Target, the transcription and mRNA export factor SUS1 from Mortierellaceae: MYRHQLNSGPERHRTAPSMSSLTNDNLRSNLHRELVESGKRDQLVELLRARLIESGWRDDLKAYTKERIQSRETTMSVDEVIKEVGPHARATVPDKVKTELLALVSTFIEDNM

Starting design, an 83-residue minibinder: DEEKAEKLIEKYKKLKDKKVSYPEDGLINVAVTIGATLIVRAIMRGEEEEDEEEEEEELEEALEKFLEAIDKFLDKILEKLKQ

Predicted starting complex, target first:
């Protein structure tokens, strides 16, 4: 709670939480419950992973990772390798996968609003 | 319902042109990080396949971050709808 002592002034506290903040919290709680109880969160992650594998992304990243490790003269830790290959991994996600995920997330949010 | 979905999608696309974390970007970033982590660990252990138990552990963290991205996205959508 890094801001728990923010502006101890009574009125400079955030506005009374009875308005928009409570409505947003109820929306978030409902979406969270639906996401977990419907299995949608697991479905979205599994789908994304399957699409990445189908596109060849996983195989390409394996080859890239082996090349990066082999090209270094020093031993690298797991964390160092992840840091080095991560930007490439994110940059090579196919646009088709991103577009499909956008549509699915948008539909889920609309269905639960 | 179709009208509401179209309006939500259009507002969502207008928000995408900013450098702000959106739910799909957050989910993609987490899944990529999990995939890369598992691949790197398998390579450094000399294994051909990723470890499924490690995958389950990383997946739980990913879902928490996905929920956080949803919360931030809803804040932006609701703010835009008020205008």
């Amino acid at each position: 709670m890094y801001r728990h002592q923010l502006n101890s002034g009574p009125e400079r506290h955030r506005t009374a939480p009875s308005m928009s903040s409570l409505t947003n919290d109820n929306l978030r709680s409902n979406l969270h419950r639906e996401l977990v109880e419907s299995g949608k969160r697991d479905q979205l992650v599994e789908l994304l992973r399957a699409r990445l594998i189908e596109s060849g992304w996983r195989d390409d990243l394996k080859a890239y990772t082996k090349e990066r490790i082999q090209s270094r003269e020093t031993t690298m830790s797991v964390d160092e390798v992840i840091k080095e290959v991560g930007p490439h991994a994110r940059a090579t996600v196919p646009d088709k996968v991103k577009t499909e995920l956008l549509a699915l997330v948008s539909t889920f949010i609309e269905d639960n609003m | 319902d179709e009208e509401k979905a179209e309006k939500l999608i259009e507002k969502y696309k207008k928000l995408k042109d900013k450098k702000v974390s959106y739910p799909e970007d957050g989910l993609i970033n987490v899944a990529v990080t999990i995939g890369a982590t598992l691949i790197v660990r398998a390579i450094m252990r000399g294994e051909e396949e990723e470890d499924e138990e490690e995958e389950e552990e990383e997946l739980e963290e990913a879902l928490e971050k996905f929920l956080e991205a949803i919360d931030k996205f809803l804040d932006k959508i609701l703010e835009k709808l008020k205008q």

The site is mostly helical. It combines nonpolar target residues, including L35, W57, L61, V78, I82 and L101, with charged ones such as R28, R41, D42, R58 and K62. The binder meets it chiefly through its second and third helices. All structures and binding outcomes here are computed predictions, and none comes from an experiment. Each mutant is made from, and compared with, the best design so far, called the incumbent.

## Mutant 1: position 12

The substitution is Y to M at position 12, where the binder's tyrosine grazes target L102, V105 and S106. The calculation is indifferent, and the starting design remains the incumbent. Methionine still brushes L102 and S106, suggesting that the ring contributes little at this margin.

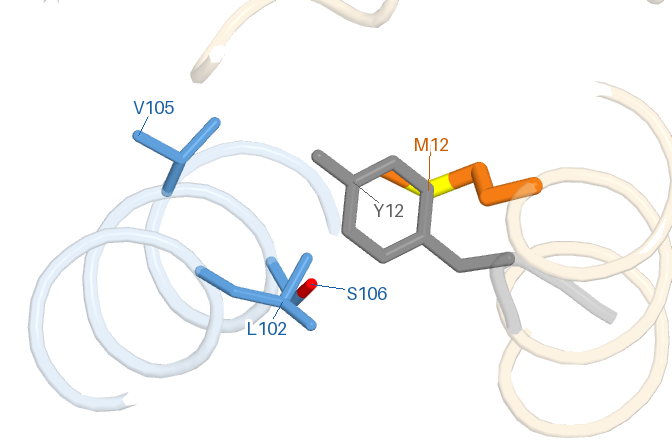
Y to M at position 12 near target L102, V105 and S106, with the old side chain gray, the new one orange and target residues blue. Throughout, dashed lines are the polar contacts of just the one model drawn; the discussion ignores those that don't recur across predictions.

## Mutant 2: positions 29 and 71

N to P at position 29 accompanies D to E at position 71. The asparagine hydrogen-bonds to target R90, and the aspartate forms a salt bridge with target R28. The pair is disfavored by the calculation, and no reliable bound structure emerges. Proline may distort helix 2 as well as removing the hydrogen bond, though its effect is not isolated.

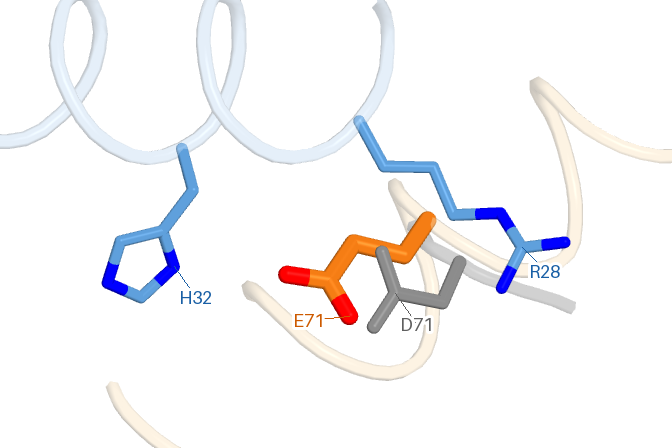
D to E at position 71, with target R28 and H32.

## Mutant 3: positions 5, 32 and 73

This mutant combines A to K at position 5, V to M at position 32 and F to V at position 73. Only the valine has steady contacts, with target W57, A89 and R90. The calculation disfavors the combination and leaves its placement uncertain. Methionine may crowd the space beside W57, or losing the phenylalanine may loosen the binder's fold.

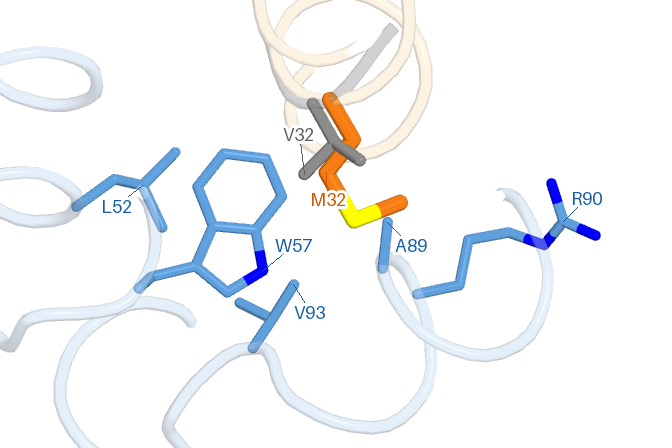
V to M at position 32, with target W57, A89, R90 and nearby residues.

## Mutant 4: positions 24 and 40

The substitutions are E to L at position 24, which lies against target L101 and L102, and V to R at position 40, which sits among target V78, V81 and I82. This mutant is strongly disfavored, with no dependable model of the complex. Forcing a long, charged arginine into a nonpolar patch is the likelier cause, although the leucine may contribute.

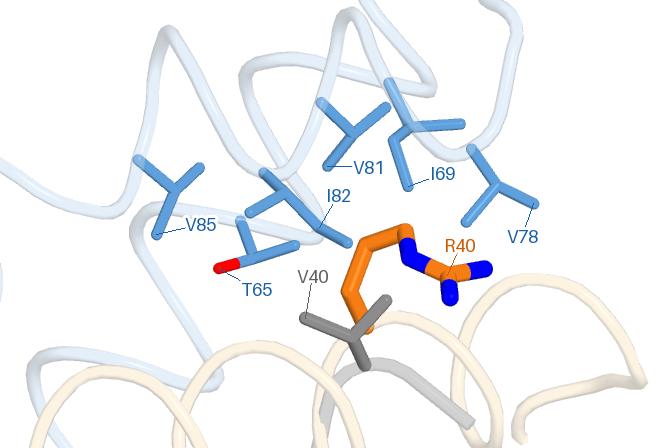
V to R at position 40, with target V78, V81, I82 and their neighbors.

## Mutant 5: positions 44, 71 and 74

M to K at position 44 joins D to S at position 71 and L to A at position 74. The methionine covers target S77, V78 and V81, the aspartate pairs with target R28, and the leucine skims target L31. The calculation disfavors the set and cannot place it with confidence. Charge beside the valines, a missing salt bridge and reduced nonpolar bulk could each be responsible.

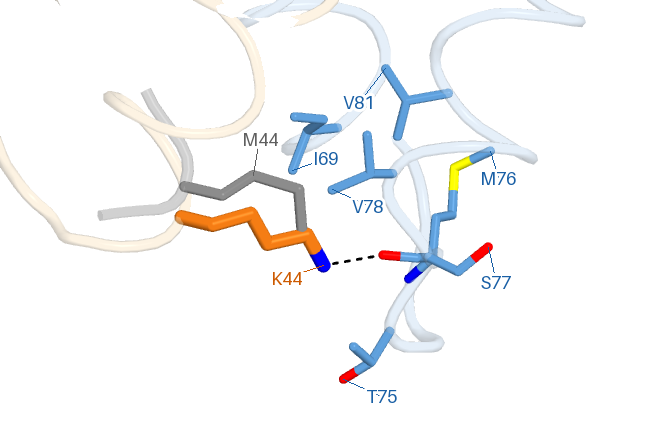
M to K at position 44, with target residues including S77, V78 and V81.

## Mutant 6: positions 24, 32 and 73

Here the binder takes E to M at position 24, V to L at position 32 and F to Q at position 73. The glutamate touches target L101 and L102, the valine touches target W57, A89 and R90, and the phenylalanine has no regular partner. The result is disfavored, and its binding mode is unresolved. Like mutant 3, it enlarges residue 32 and removes the ring at 73, so either may be the shared liability.

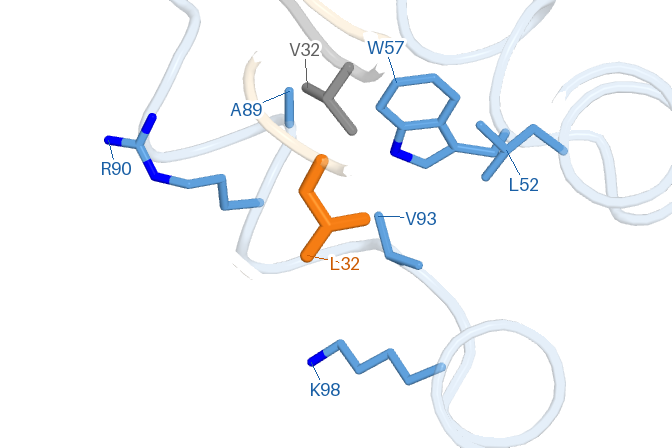
V to L at position 32, shown with target W57, A89, R90 and surrounding residues.

## Mutant 7: positions 5 and 37

A to H at position 5, which has no consistent target contact, is paired with T to Y at position 37, which rests on target I82. The incumbent is favored over this mutant, whose docking is uncertain. Tyrosine may be too large for the threonine's place, but the histidine cannot be excluded.

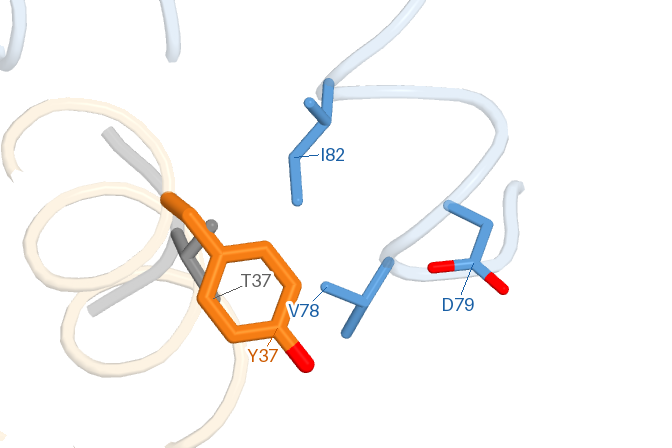
T to Y at position 37, with target V78, D79 and I82.

## Mutant 8: positions 16, 44 and 81

The substitutions are K to R at position 16, M to E at position 44 and L to M at position 81. The lysine touches target L102, the methionine lies over target S77, V78 and V81, and the leucine makes no lasting contact. The calculation disfavors them together and yields no trustworthy complex. With mutant 5, this suggests that charge of either sign suits position 44 poorly, though neither tests it alone.

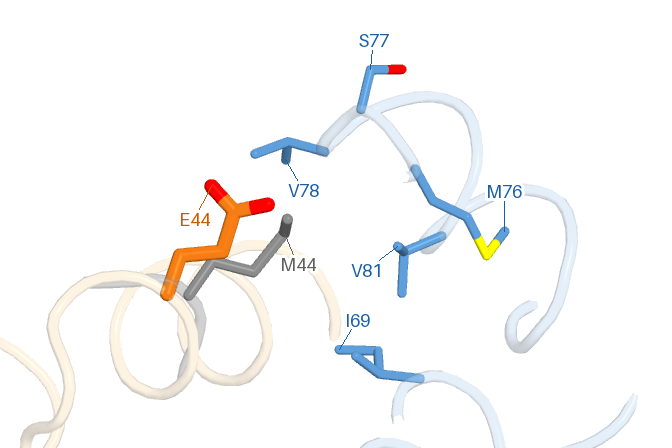
M to E at position 44, with target S77, V78, V81 and adjacent residues.

## Mutant 9: position 63

L to K at position 63 replaces a helix 3 leucine that leans on target R41. The mutant is favored by the calculation and becomes the incumbent. Lysine lies along target R41, D42 and V45 and forms salt bridges with D42 and E46. Elsewhere, binder E50 pairs with target K62, binder E64 with target R41, and binder L67 reaches target V36. Lysine probably suits this spot because its hydrocarbon stem preserves packing while its amine meets acidic residues.

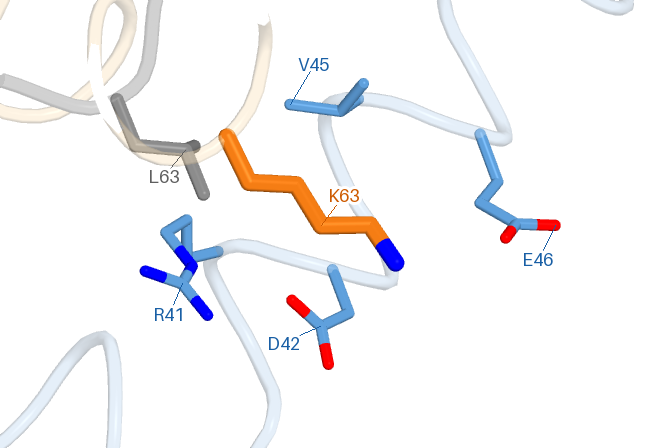
L to K at position 63, with target R41, D42, V45 and E46.

## Mutant 10: positions 5 and 71

A to V at position 5 comes with D to N at position 71. In the incumbent, the alanine touches target M113, while the aspartate pairs with target R28 and hydrogen-bonds to target H32. The calculation has no clear preference, so neither is kept. Valine meets target T107, and asparagine touches R28 without the salt bridge. Binder L8 and F66 gain contact with target I109 and R41, respectively. The salt bridge appears dispensable here, unless these gains offset its loss.

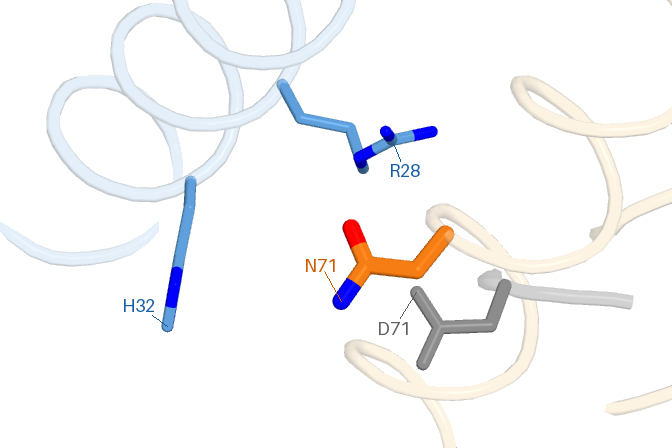
D to N at position 71, with target R28 and H32.

## Mutant 11: positions 50 and 70

This mutant carries E to F at position 50 and I to F at position 70. The loop glutamate forms salt bridges with target R58 and K62, and the isoleucine touches target L35. The calculation favors the pair, and both are carried forward. Binder F50 rests against R58, while binder F70 spans target L31, L35, V105 and F108. Fuller occupation of this nonpolar pocket plausibly explains the gain, but the two rings are not tested separately.

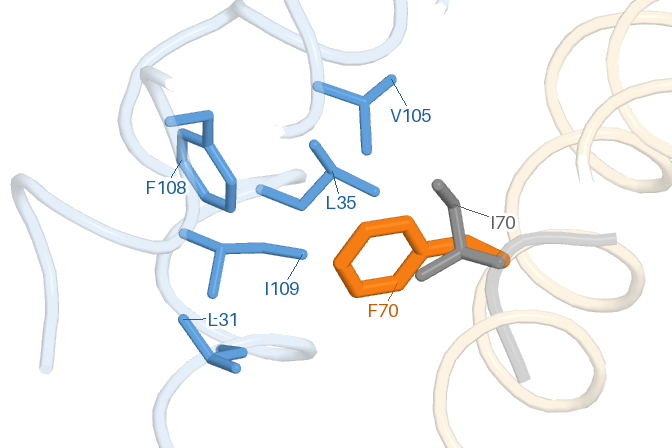
I to F at position 70, with target L31, L35, V105, F108 and I109.

## Mutant 12: position 67

The substitution is L to Y at position 67, where leucine contacts target H32 and V36. Tyrosine is disfavored and is dropped. It keeps those contacts, hydrogen-bonds to H32 and reaches target R41, but binder F70 loses touch with target L31. The larger ring may displace its neighbor from the pocket, costing more than the hydrogen bond returns.

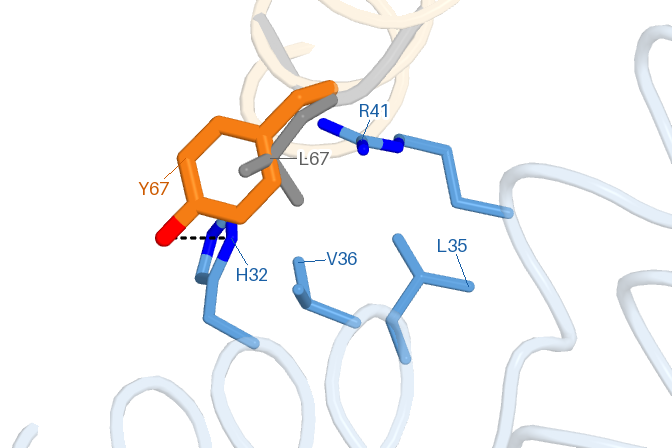
L to Y at position 67, with target H32, L35, V36 and R41.

## Mutant 13: position 1

D to R at position 1 reverses the charge of a terminal residue with no stable target contact. The calculated standing is essentially unchanged, and the incumbent stays. Arginine also finds no partner, which probably explains the tie. Farther off, binder E55 gains a salt bridge with target R58, and binder M44 loses target V81.

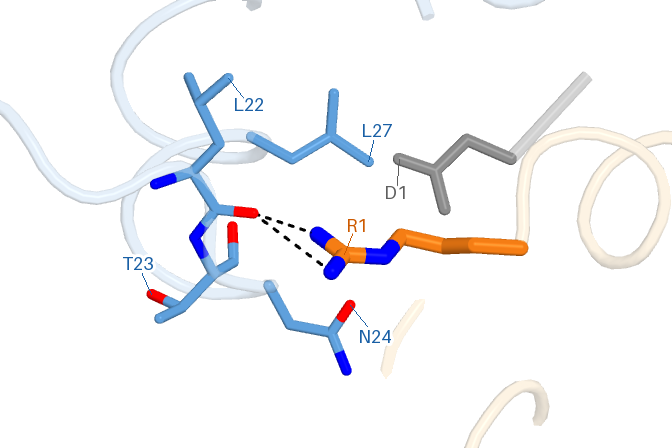
D to R at position 1, with target L22, T23, N24 and L27.

## Mutant 14: positions 12, 36 and 39

Y to K at position 12, A to M at position 36 and I to V at position 39 are made together. The tyrosine touches target L102, the alanine only just reaches target W57 and L61, and the isoleucine contacts target R58, L61 and K62. Favored by the calculation, this mutant becomes the incumbent.

Lysine makes no steady contact, valine keeps the isoleucine's partners, and methionine extends to target L61, I82, V85 and G86. Binder V32 and T37 lose target R90 and I82, respectively. Methionine filling an underused nonpolar space is a reasonable explanation, although no mutant isolates its addition.

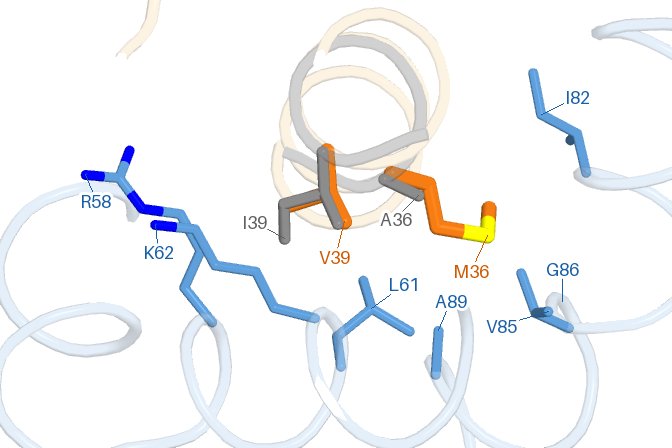
I to V at position 39 and A to M at position 36, with target residues including R58, L61, K62, I82 and V85.

## Mutant 15: positions 44 and 77

M to L at position 44, beside target S77, V78 and V81, is combined with I to V at position 77, which has no regular target contact. The mutant is neither favored nor disfavored, and is not retained. Leucine keeps V78 and V81 and trades S77 for target I69, while valine stays uninvolved. Nonpolar character seems to matter more at 44 than exact shape.

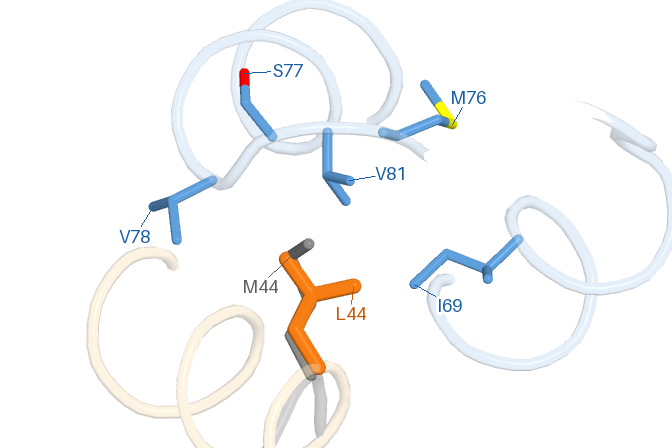
M to L at position 44, with target I69, M76, S77, V78 and V81.

## Mutant 16: position 36

M to F at position 36 alters the residue lying among target L61, I82, V85 and G86. The calculation disfavors it, so methionine stays. Phenylalanine keeps these partners and adds target A89. Binder V32 and I34 also gain contacts, but binder D25 loses its salt bridge with target K98, and binder N29 and F50 lose target R90 and K62, respectively. The rigid ring may shift helix 2 where flexible methionine adapts.

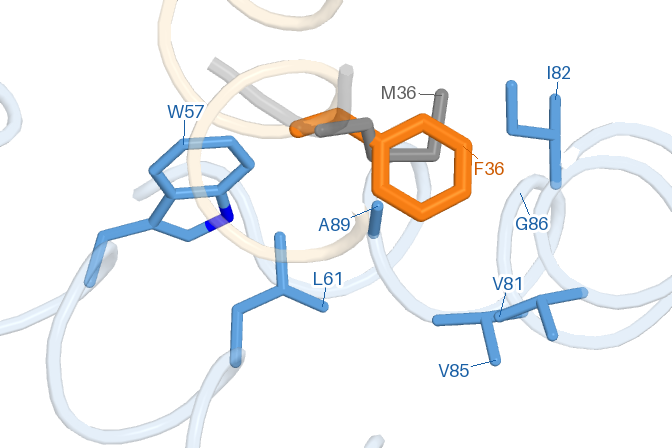
M to F at position 36, with target L61, I82, V85, G86, A89 and nearby residues.

## Mutant 17: position 31

A to M at position 31 lengthens a side chain that touches target L48. The calculation rates the two about equally, and alanine is retained. Methionine additionally reaches target V45 and R49, but binder K63 loses its salt bridge with target E46, and binder L27 loses target V105. These losses may cancel the added packing here and elsewhere.

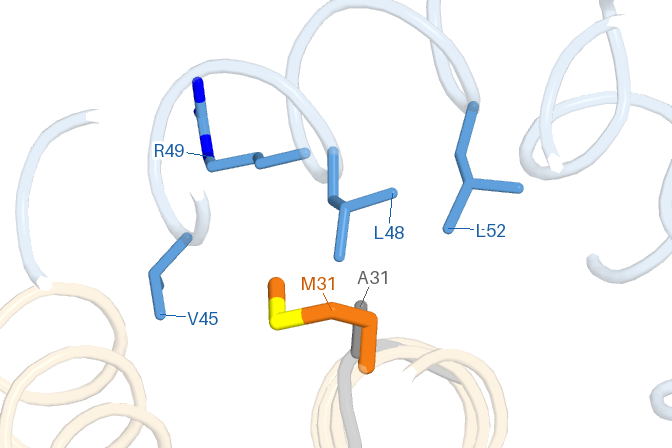
A to M at position 31, with target V45, L48, R49 and L52.

## Mutant 18: position 43

I to V at position 43 shortens the residue facing target K62, T65 and K66. No clear difference is computed, and the incumbent stands. Valine keeps the same partners, suggesting that the extra carbon matters little. Target K62 gains a backbone hydrogen bond with binder E48 and loses contact with binder F50.

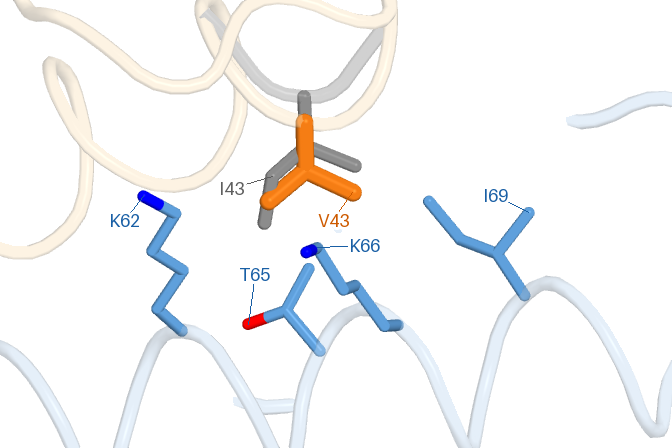
I to V at position 43, with target K62, T65, K66 and I69.

## The final design

The best design overall is mutant 14: DEEKAEKLIEKKKKLKDKKVSYPEDGLINVAVTIGMTLVVRAIMRGEEEFDEEEEEEELEEAKEKFLEAFDKFLDKILEKLKQ

It carries K12, M36, V39, F50, K63 and F70. The calculation strongly favors it over the starting design and models its interface with confidence.

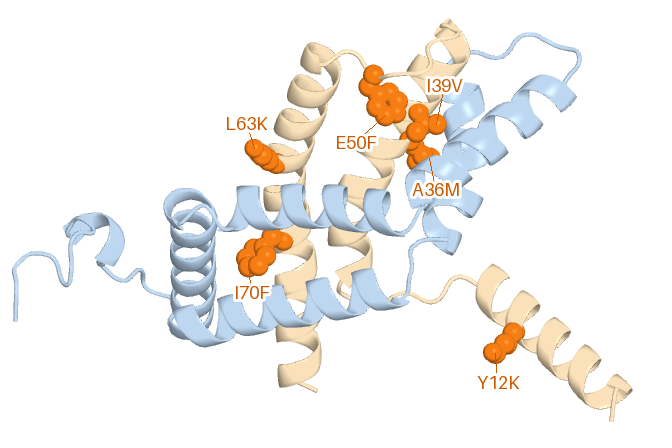
The final complex, with the target pale blue, the binder pale orange and side chains that differ from the start as orange spheres.

## What the target wants

The predictions favor a largely nonpolar face on binder helix 2. I28 meets target V93 and L101, compact V32 meets target W57, and flexible M36 fits between target L61 and V85. Binder V40 and an uncharged methionine or leucine at 44 cover target V78 and V81. Valine suffices at 39 and 43, and the loop accommodates phenylalanine at 50 against target R58 and K62.

On helix 3, the favored design places F70 in the pocket around target L31, L35, V105 and F108, flanked by binder F66, L67 and F73. Lysine at 63, facing target D42 and E46, is the only gain traced to a single substitution. Acidic binder residues complement target K98 (D25), R49 and R58 (E55), and R28 (D71 and D75), although asparagine is tolerated at 71.

The predictions argue against phenylalanine at 36 and tyrosine at 67, both disfavored despite added contacts. On weaker evidence from combined substitutions, they also discourage charge at 40 or 44, proline at 29, larger residues at 32 or 37, and removal of the ring at 73.